# Fitting a minibinder to the ribosomal processing protease Prp

How do you cover exposed hydrophobic side chains when charged ones lie right beside them? That is the problem posed by this site on the ribosomal processing cysteine protease Prp from Synergistales, where strands and loops mix aromatic, aliphatic, acidic and basic residues. Every gain, loss or unchanged result below, like every structure, is computed rather than measured.

Target sequence: MTEVLLGIRKGQTRFIEINGHAGFAEKGEDIICAGISAVIQSLEIGLTEVLGHSDVKIRKDPEGGFMSVGLYGPEEKCAAVLMETAAQSLRAIAKSYPSYVRITEVDYNEVF

Starting binder, 85 residues: ETVEERLGRMLARFLPGEDDEDAHDFRLRFAAKFRQFIEELEASGEYDFESEEDYRRAAREFLERFKRSSPSWARDYLKGVEFDQ

The predicted pose of the binder on its target:
Amino acid sequence: MTEVLLGIRKGQTRFIEINGHAGFAEKGEDIICAGISAVIQSLEIGLTEVLGHSDVKIRKDPEGGFMSVGLYGPEEKCAAVLMETAAQSLRAIAKSYPSYVRITEVDYNEVF
Amino acid sequence: ETVEERLGRMLARFLPGEDDEDAHDFRLRFAAKFRQFIEELEASGEYDFESEEDYRRAAREFLERFKRSSPSWARDYLKGVEFDQ
Repeated sequence: MTEVLLGIRKGQTRFIEINGHAGFAEKGEDIICAGISAVIQSLEIGLTEVLGHSDVKIRKDPEGGFMSVGLYGPEEKCAAVLMETAAQSLRAIAKSYPSYVRITEVDYNEVF
Repeated sequence: ETVEERLGRMLARFLPGEDDEDAHDFRLRFAAKFRQFIEELEASGEYDFESEEDYRRAAREFLERFKRSSPSWARDYLKGVEFDQ
């Protein structure tokens, strides 16, 4: 089961975490994991190389199948589009493969 | 007070107070995993929260699961911290 966390702030996706998408997946799960990896790596490239956005934090643990992308600066339209595109892509994958991917959404204003 | 509200209050002391990026991510991740835990409790129907010990047991279970499932950067916020301390 691949876990996807989407952090929402003021109606915008500001944080994406992928956990458990690497490692000991069966053949079918490998294809799904490859799709998820493509989405999140494309987001990383868009934010850090294409836009050169300095207010992004990326964490990786390839052995554990963990990666997260967080936006911490002021709202910026291009970065917001990239984040929402990635989030919607992950939602579509989860809808297509609910046995393999779980989405959890948390609104930042609803945190403790 | 609901079970969720009570457990959340008991666990809130483990949340970082800092306003840095790691603390923000930790709080979001903590909340997400807590929501999943509560959903599992409600779906199971097996928990009967009649005493303070029932709440402490559930809170400890959550904290242990959260620690075990967390990447290393998130676990560092809980290094050396136990619920019963």

The binder's second helix makes most of the initial contacts. Each step mutates the parent sequence, meaning the best design so far, and is compared with it.

## Step 1

Mutating binder Leu15 to Phe, Arg27 to His and Phe30 to Ile gives a large predicted loss. In the parent, Leu15 and Phe30 both rest against target Phe112, while Arg27 grazes target Val111. Reshaping the surroundings of that ring may spoil the fit, but the variant cannot be placed reliably.

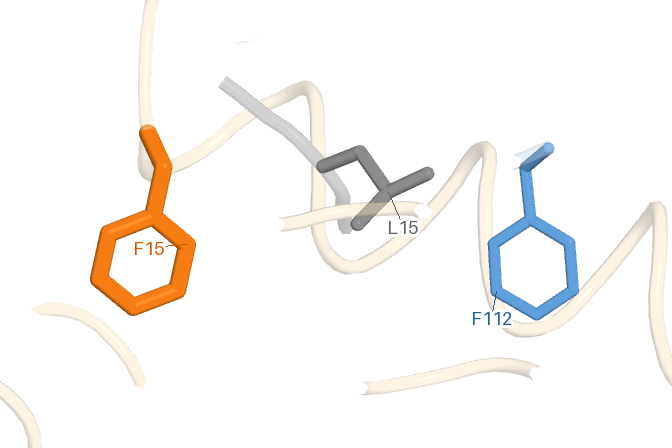
Leu15 to Phe near target Phe112, overlaid on the parent pose, with the old side chain gray, the new one orange and the target blue. Throughout, dashed lines are the polar contacts of just the one model drawn; a bond that most other predictions lack is treated as absent in the text.

## Step 2

With Glu21 to Leu and Asp25 to Ile, predicted binding is much weaker. Asp25 ordinarily forms a salt bridge with target Arg59 and a hydrogen bond with target Tyr72, and Glu21 lies against target Lys57 and Tyr72. Hydrocarbon side chains cannot balance this basic patch, a plausible cause, though no dependable pose emerges.

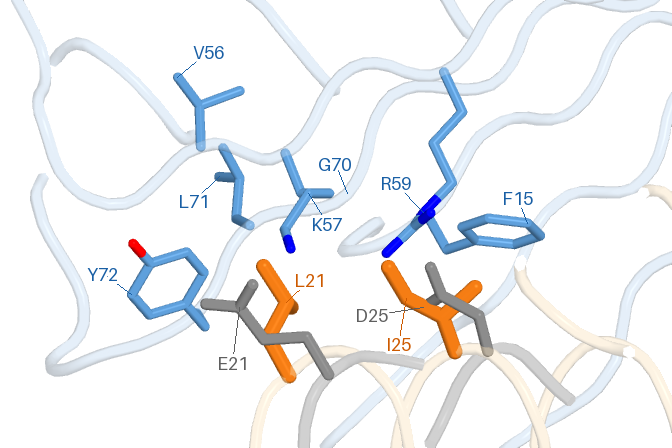
Glu21 to Leu and Asp25 to Ile, with target Phe15, Lys57, Arg59 and Tyr72.

## Step 3

Ala31 to Ser, Ala32 to Lys and Phe34 to Tyr are together expected to reduce affinity sharply. The original residues touch target Val111, Leu5 and Phe112, respectively. Each mutation brings polarity to a nonpolar contact, but the variant's position is too uncertain to show what gives way.

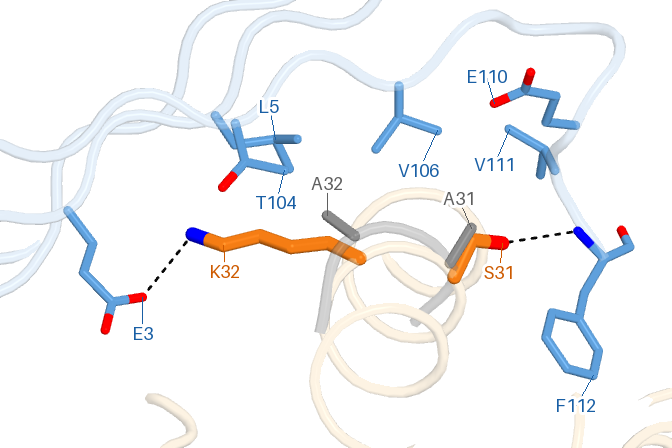
Ala32 to Lys and Ala31 to Ser, near target Leu5, Val106 and Val111.

## Step 4

Computed binding goes down with Leu15 to Ala, Ala32 to Val and Lys33 to Asp. Again there is no trustworthy pose. Alanine offers target Phe112 less surface, valine may crowd target Leu5, and aspartate puts a negative charge where lysine brushes target Glu3.

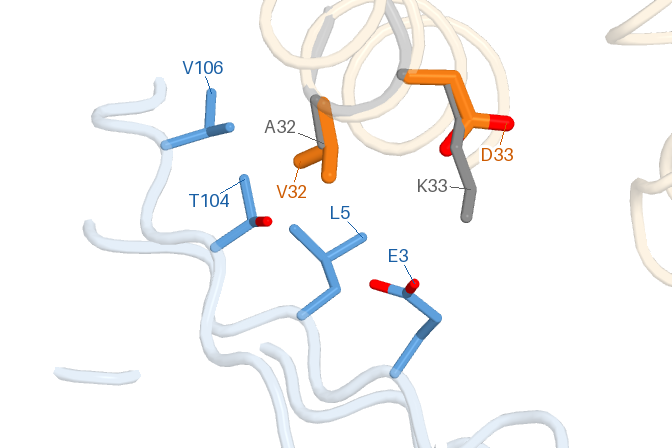
Ala32 to Val and Lys33 to Asp, overlaid on the parent pose beside target Glu3 and Leu5.

## Step 5

Glu4 to Tyr leaves predicted binding about the same. This first-helix position goes from no lasting contact to a glancing one with target Phe112, while binder His24 loses its packing on target Tyr108. The mutation is not kept.

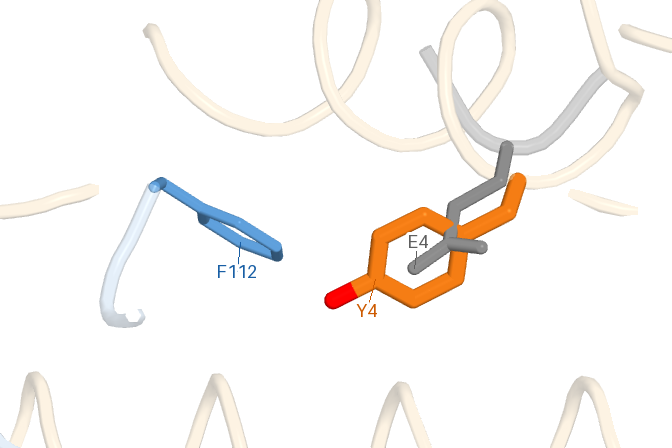
Glu4 to Tyr, with target Phe112.

## Step 6

Ser72 to Ala is essentially neutral in the prediction. Neither side chain holds a steady target contact from this spot in the fourth helix, although binder Glu21 stops packing against target Lys57. The starting design remains the parent sequence.

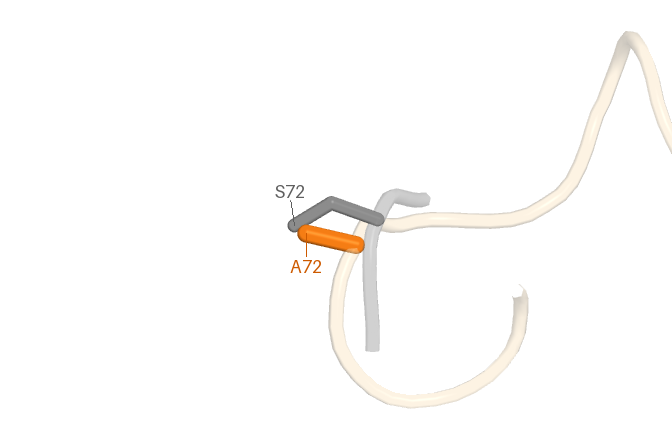
Ser72 to Ala, with no target residue near enough to draw.

## Step 7

The modelled interface deteriorates with Ala32 to Leu and Pro71 to Leu. The leucines keep the old partners, target Leu5 and Phe66, but the binder shifts. Despite some new contacts, binder Asp25 loses packing on target Phe15 and Tyr72, and binder Arg29 on target Glu17. Extra bulk at either position may unseat the second helix.

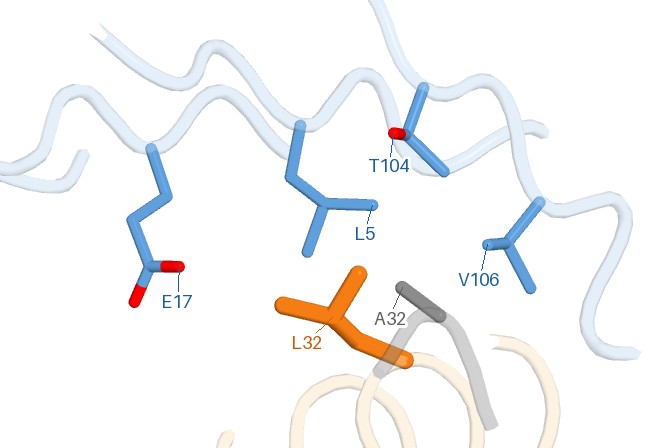
Ala32 to Leu among target Leu5, Glu17, Thr104 and Val106.

## Step 8

Leu15 to Glu, Glu21 to Arg and Ala32 to Asp bring a large predicted loss. Two acids replace nonpolar partners of target Phe112 and Leu5, and arginine takes a position next to target Lys57. All three look chemically mismatched, although no reliable pose is available to check this.

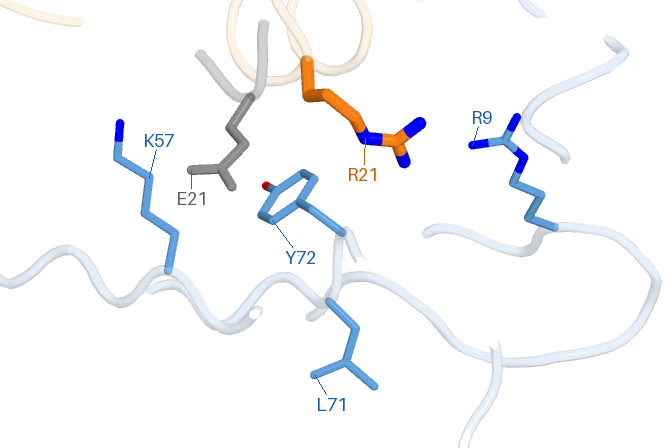
Glu21 to Arg, overlaid on the parent pose near target Lys57 and Tyr72.

## Step 9

Glu18 to Asp, Phe34 to His and Trp73 to Tyr are expected to enhance affinity, and all three enter the parent sequence. Loop position 18 still has no steady contact. The smaller rings keep their partners: target Phe112 for His34, and target Arg59 and Phe66 for Tyr73.

Elsewhere, binder Leu28 and Ala32 gain packing on target Val111 and Val106, and binder Ser72 hydrogen-bonds to target Asp61, while binder Ala31 leaves Val111. The binder may settle more comfortably, but no single mutation can take the credit.

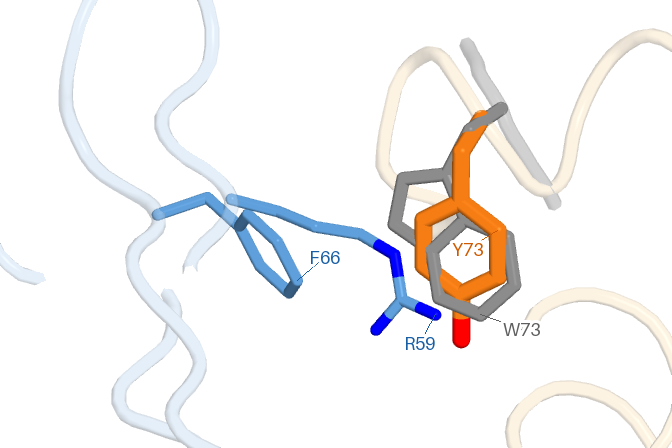
Trp73 to Tyr beside target Arg59 and Phe66.

## Step 10

After Arg29 to Asn and Glu40 to Gln, predicted binding is weaker. Arg29's salt bridge with target Glu17 becomes a hydrogen bond, and its packing on target Leu5 disappears. Glu40's bridge with target Arg102 fades to a faint touch. Neutral amides seem to be poor substitutes for one or both charges.

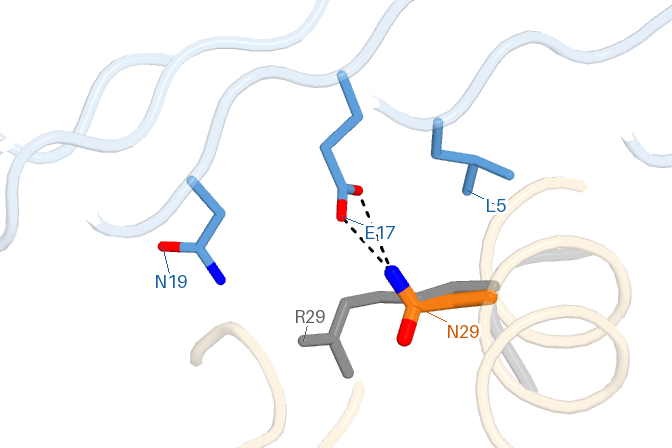
Arg29 to Asn, with target Leu5, Glu17 and Asn19.

## Step 11

The modelled interface improves with Ala31 to Ile and Arg35 to Lys, and both carry forward. Where alanine only skims the surface, isoleucine packs against target Val106 and Phe112, plausibly filling spare hydrophobic space. Lysine preserves the salt bridge with target Glu110 and adds a hydrogen bond to the backbone of target Glu105. Either or both could be responsible.

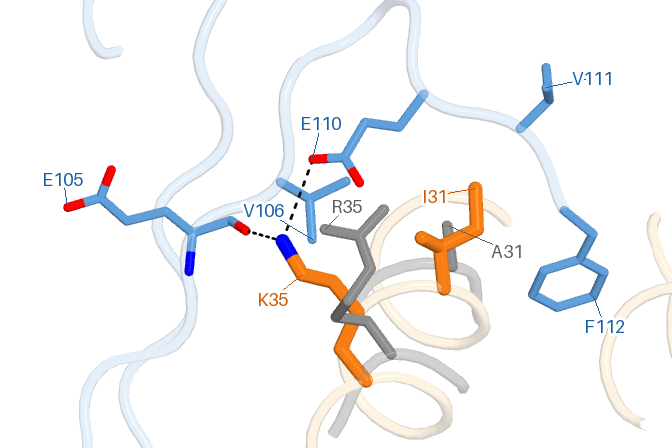
Arg35 to Lys and Ala31 to Ile, with target Glu105, Val106, Glu110 and Phe112.

## Step 12

Glu21 to Ser with Tyr73 to Arg produces a predicted loss. Serine hydrogen-bonds to target Lys57 and Arg59 but gives up the salt bridge that Glu21 now makes with Lys57. Arg73 abandons the ring's packing on target Arg59 and Phe66 and merely grazes target Lys60. Binder Asp22 also loses its bridge to Lys57, so both charge pairing and aromatic packing suffer.

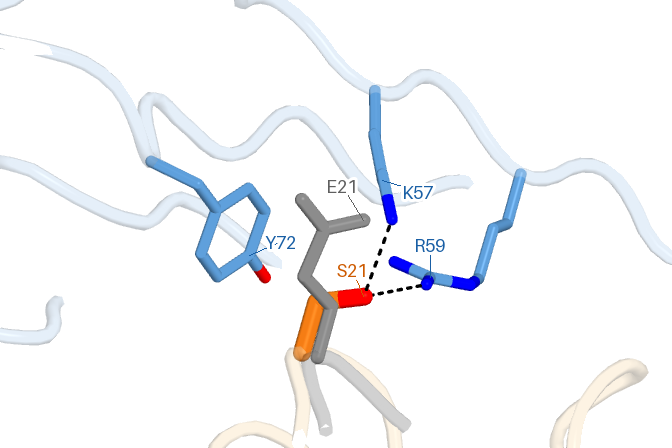
Glu21 to Ser beside target Lys57, Arg59 and Tyr72.

## Step 13

Lys35 to Glu sends computed binding far down. The hydrogen bond to target Glu105's backbone goes, and the salt bridge with target Glu110 becomes a close approach of two acids. As a single mutation, this is good evidence that charge matters here.

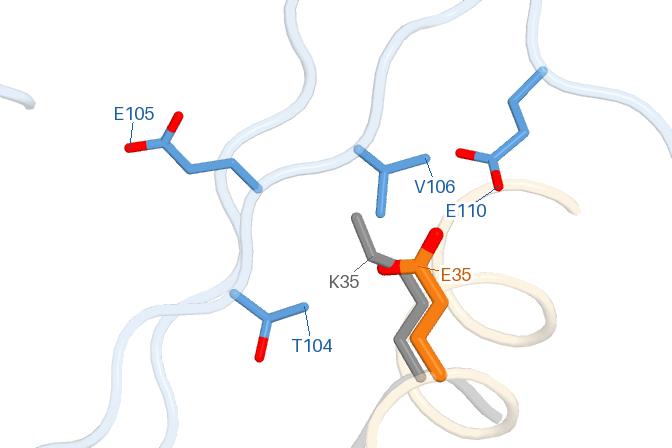
Lys35 to Glu near target Glu105 and Glu110.

## Step 14

Ala12 to Arg yields a predicted gain and joins the parent sequence. This first-helix position already packs against target Phe112. Arginine keeps that contact and hydrogen-bonds to the same residue's backbone, a dual role suited to its long aliphatic stem and polar tip. A salt bridge also appears between binder Arg75 and target Glu63 and may contribute.

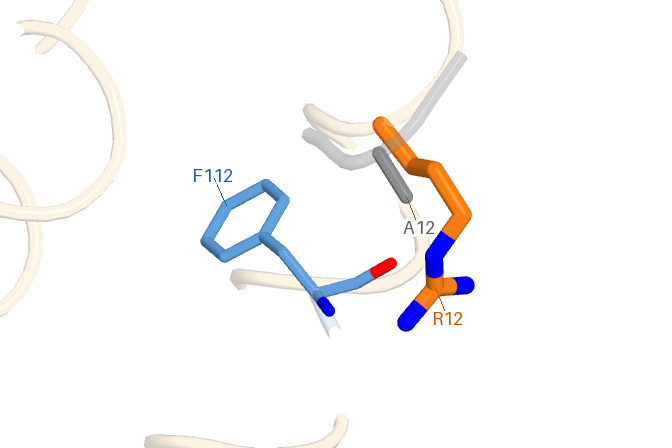
Ala12 to Arg beside target Phe112.

## Step 15

Arg75 to Leu is expected to reduce affinity. Leucine cannot pair with target Glu63 and finds no steady partner. Nearby, binder Ser72 loses its hydrogen bonds to target Asp61, and binder Tyr73 comes off target Phe66, suggesting that the bridge helps hold the fourth helix in place.

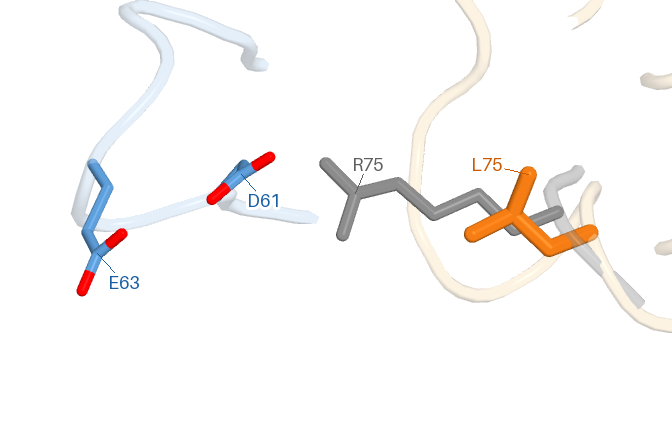
Arg75 to Leu, with target Asp61 and Glu63.

## Step 16

Computed binding goes down with Glu21 to Ile and Asp25 to Ala. Isoleucine still packs against target Lys57 and Tyr72, and its backbone hydrogen-bonds to target Arg59, while alanine retains only target Phe15. Both salt bridges and the hydrogen bond to Tyr72 are gone. As in step 2, nonpolar side chains appear unable to replace this acidic pair.

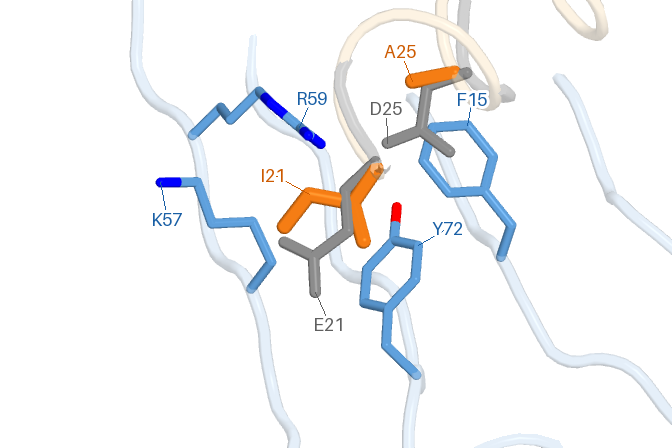
Glu21 to Ile and Asp25 to Ala among target Phe15, Lys57, Arg59 and Tyr72.

## Step 17

With Leu15 to Gly, Gln36 to Met and Arg75 to Gln, the modelled interface deteriorates badly. Target Phe112 loses contact with binder positions 15 and 12. Methionine lies against target Glu3, Arg102 and Thr104 without glutamine's hydrogen bonds, and the bridge to target Glu63 breaks. Three regions change at once, so their shares cannot be separated.

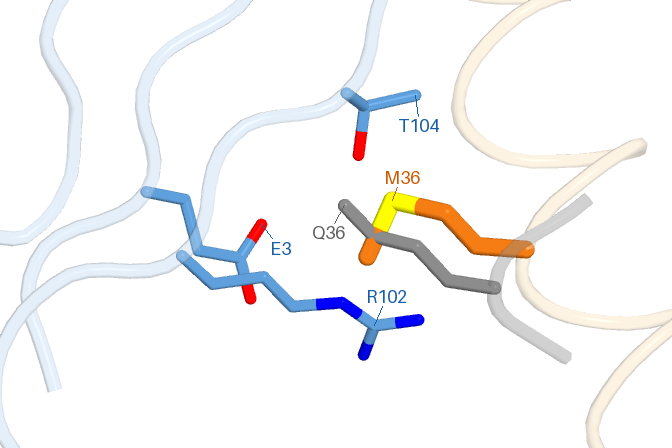
Gln36 to Met, with target Glu3, Arg102 and Thr104.

## Step 18

Arg29 to Ile makes predicted binding much weaker. Isoleucine packs against target Leu5 and Glu17 but leaves that glutamate without its salt bridge. Hydrogen bonds from binder Ser69 and Ser72 to target Asn19 and Asp61 also drop out. Together with step 10, this suggests that position 29 needs its positive charge.

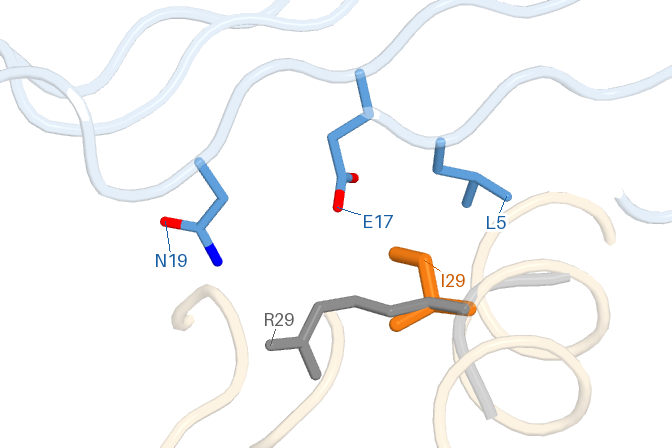
Arg29 to Ile near target Leu5, Glu17 and Asn19.

## The final design and what the target wants

The best design comes from step 14, with predicted binding far stronger than at the start. It carries Ala12 to Arg, Glu18 to Asp, Ala31 to Ile, Phe34 to His, Arg35 to Lys and Trp73 to Tyr.

Final sequence: ETVEERLGRMLRRFLPGDDDEDAHDFRLRFIAKHKQFIEELEASGEYDFESEEDYRRAAREFLERFKRSSPSYARDYLKGVEFDQ

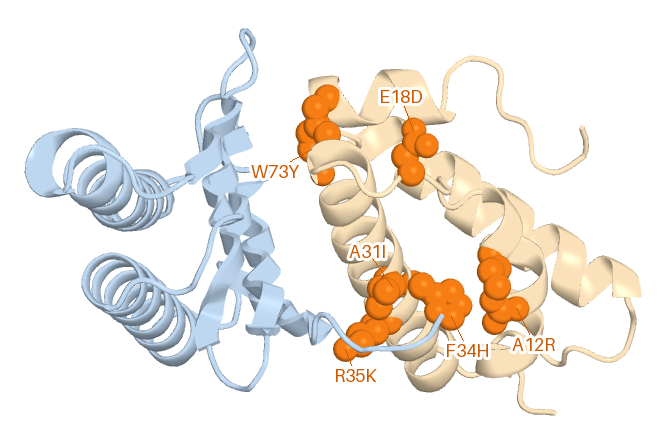
The final complex, with the target pale blue, the binder pale orange and the mutated side chains as orange spheres.

The predictions favor charges matched locally along the second helix. Binder acids at 21, 22 and 25 face target Lys57 and Arg59, and those at 39 and 40 face target Arg102. Binder Arg29 and Lys35 pair with target Glu17 and Glu110, while Gln36 supplies hydrogen bonds. On the fourth helix, the favored arrangement has an aromatic ring at 73 against target Phe66 and an arginine at 75 for target Glu63.

They also favor close packing on the hydrophobic patches. Binder Leu28 covers target Phe15, Val106 and Tyr108, and binder Arg12, Leu15, Phe30, Ile31 and His34 gather around target Phe112.

The clearest things to avoid, each isolated by a single mutation, are an acid at 35 and a hydrophobic replacement for arginine at 29 or 75. Enlarging Ala32, replacing Leu15 or removing the acids at 21 and 25 also accompanies predicted losses, although these changes are only ever tested in combinations.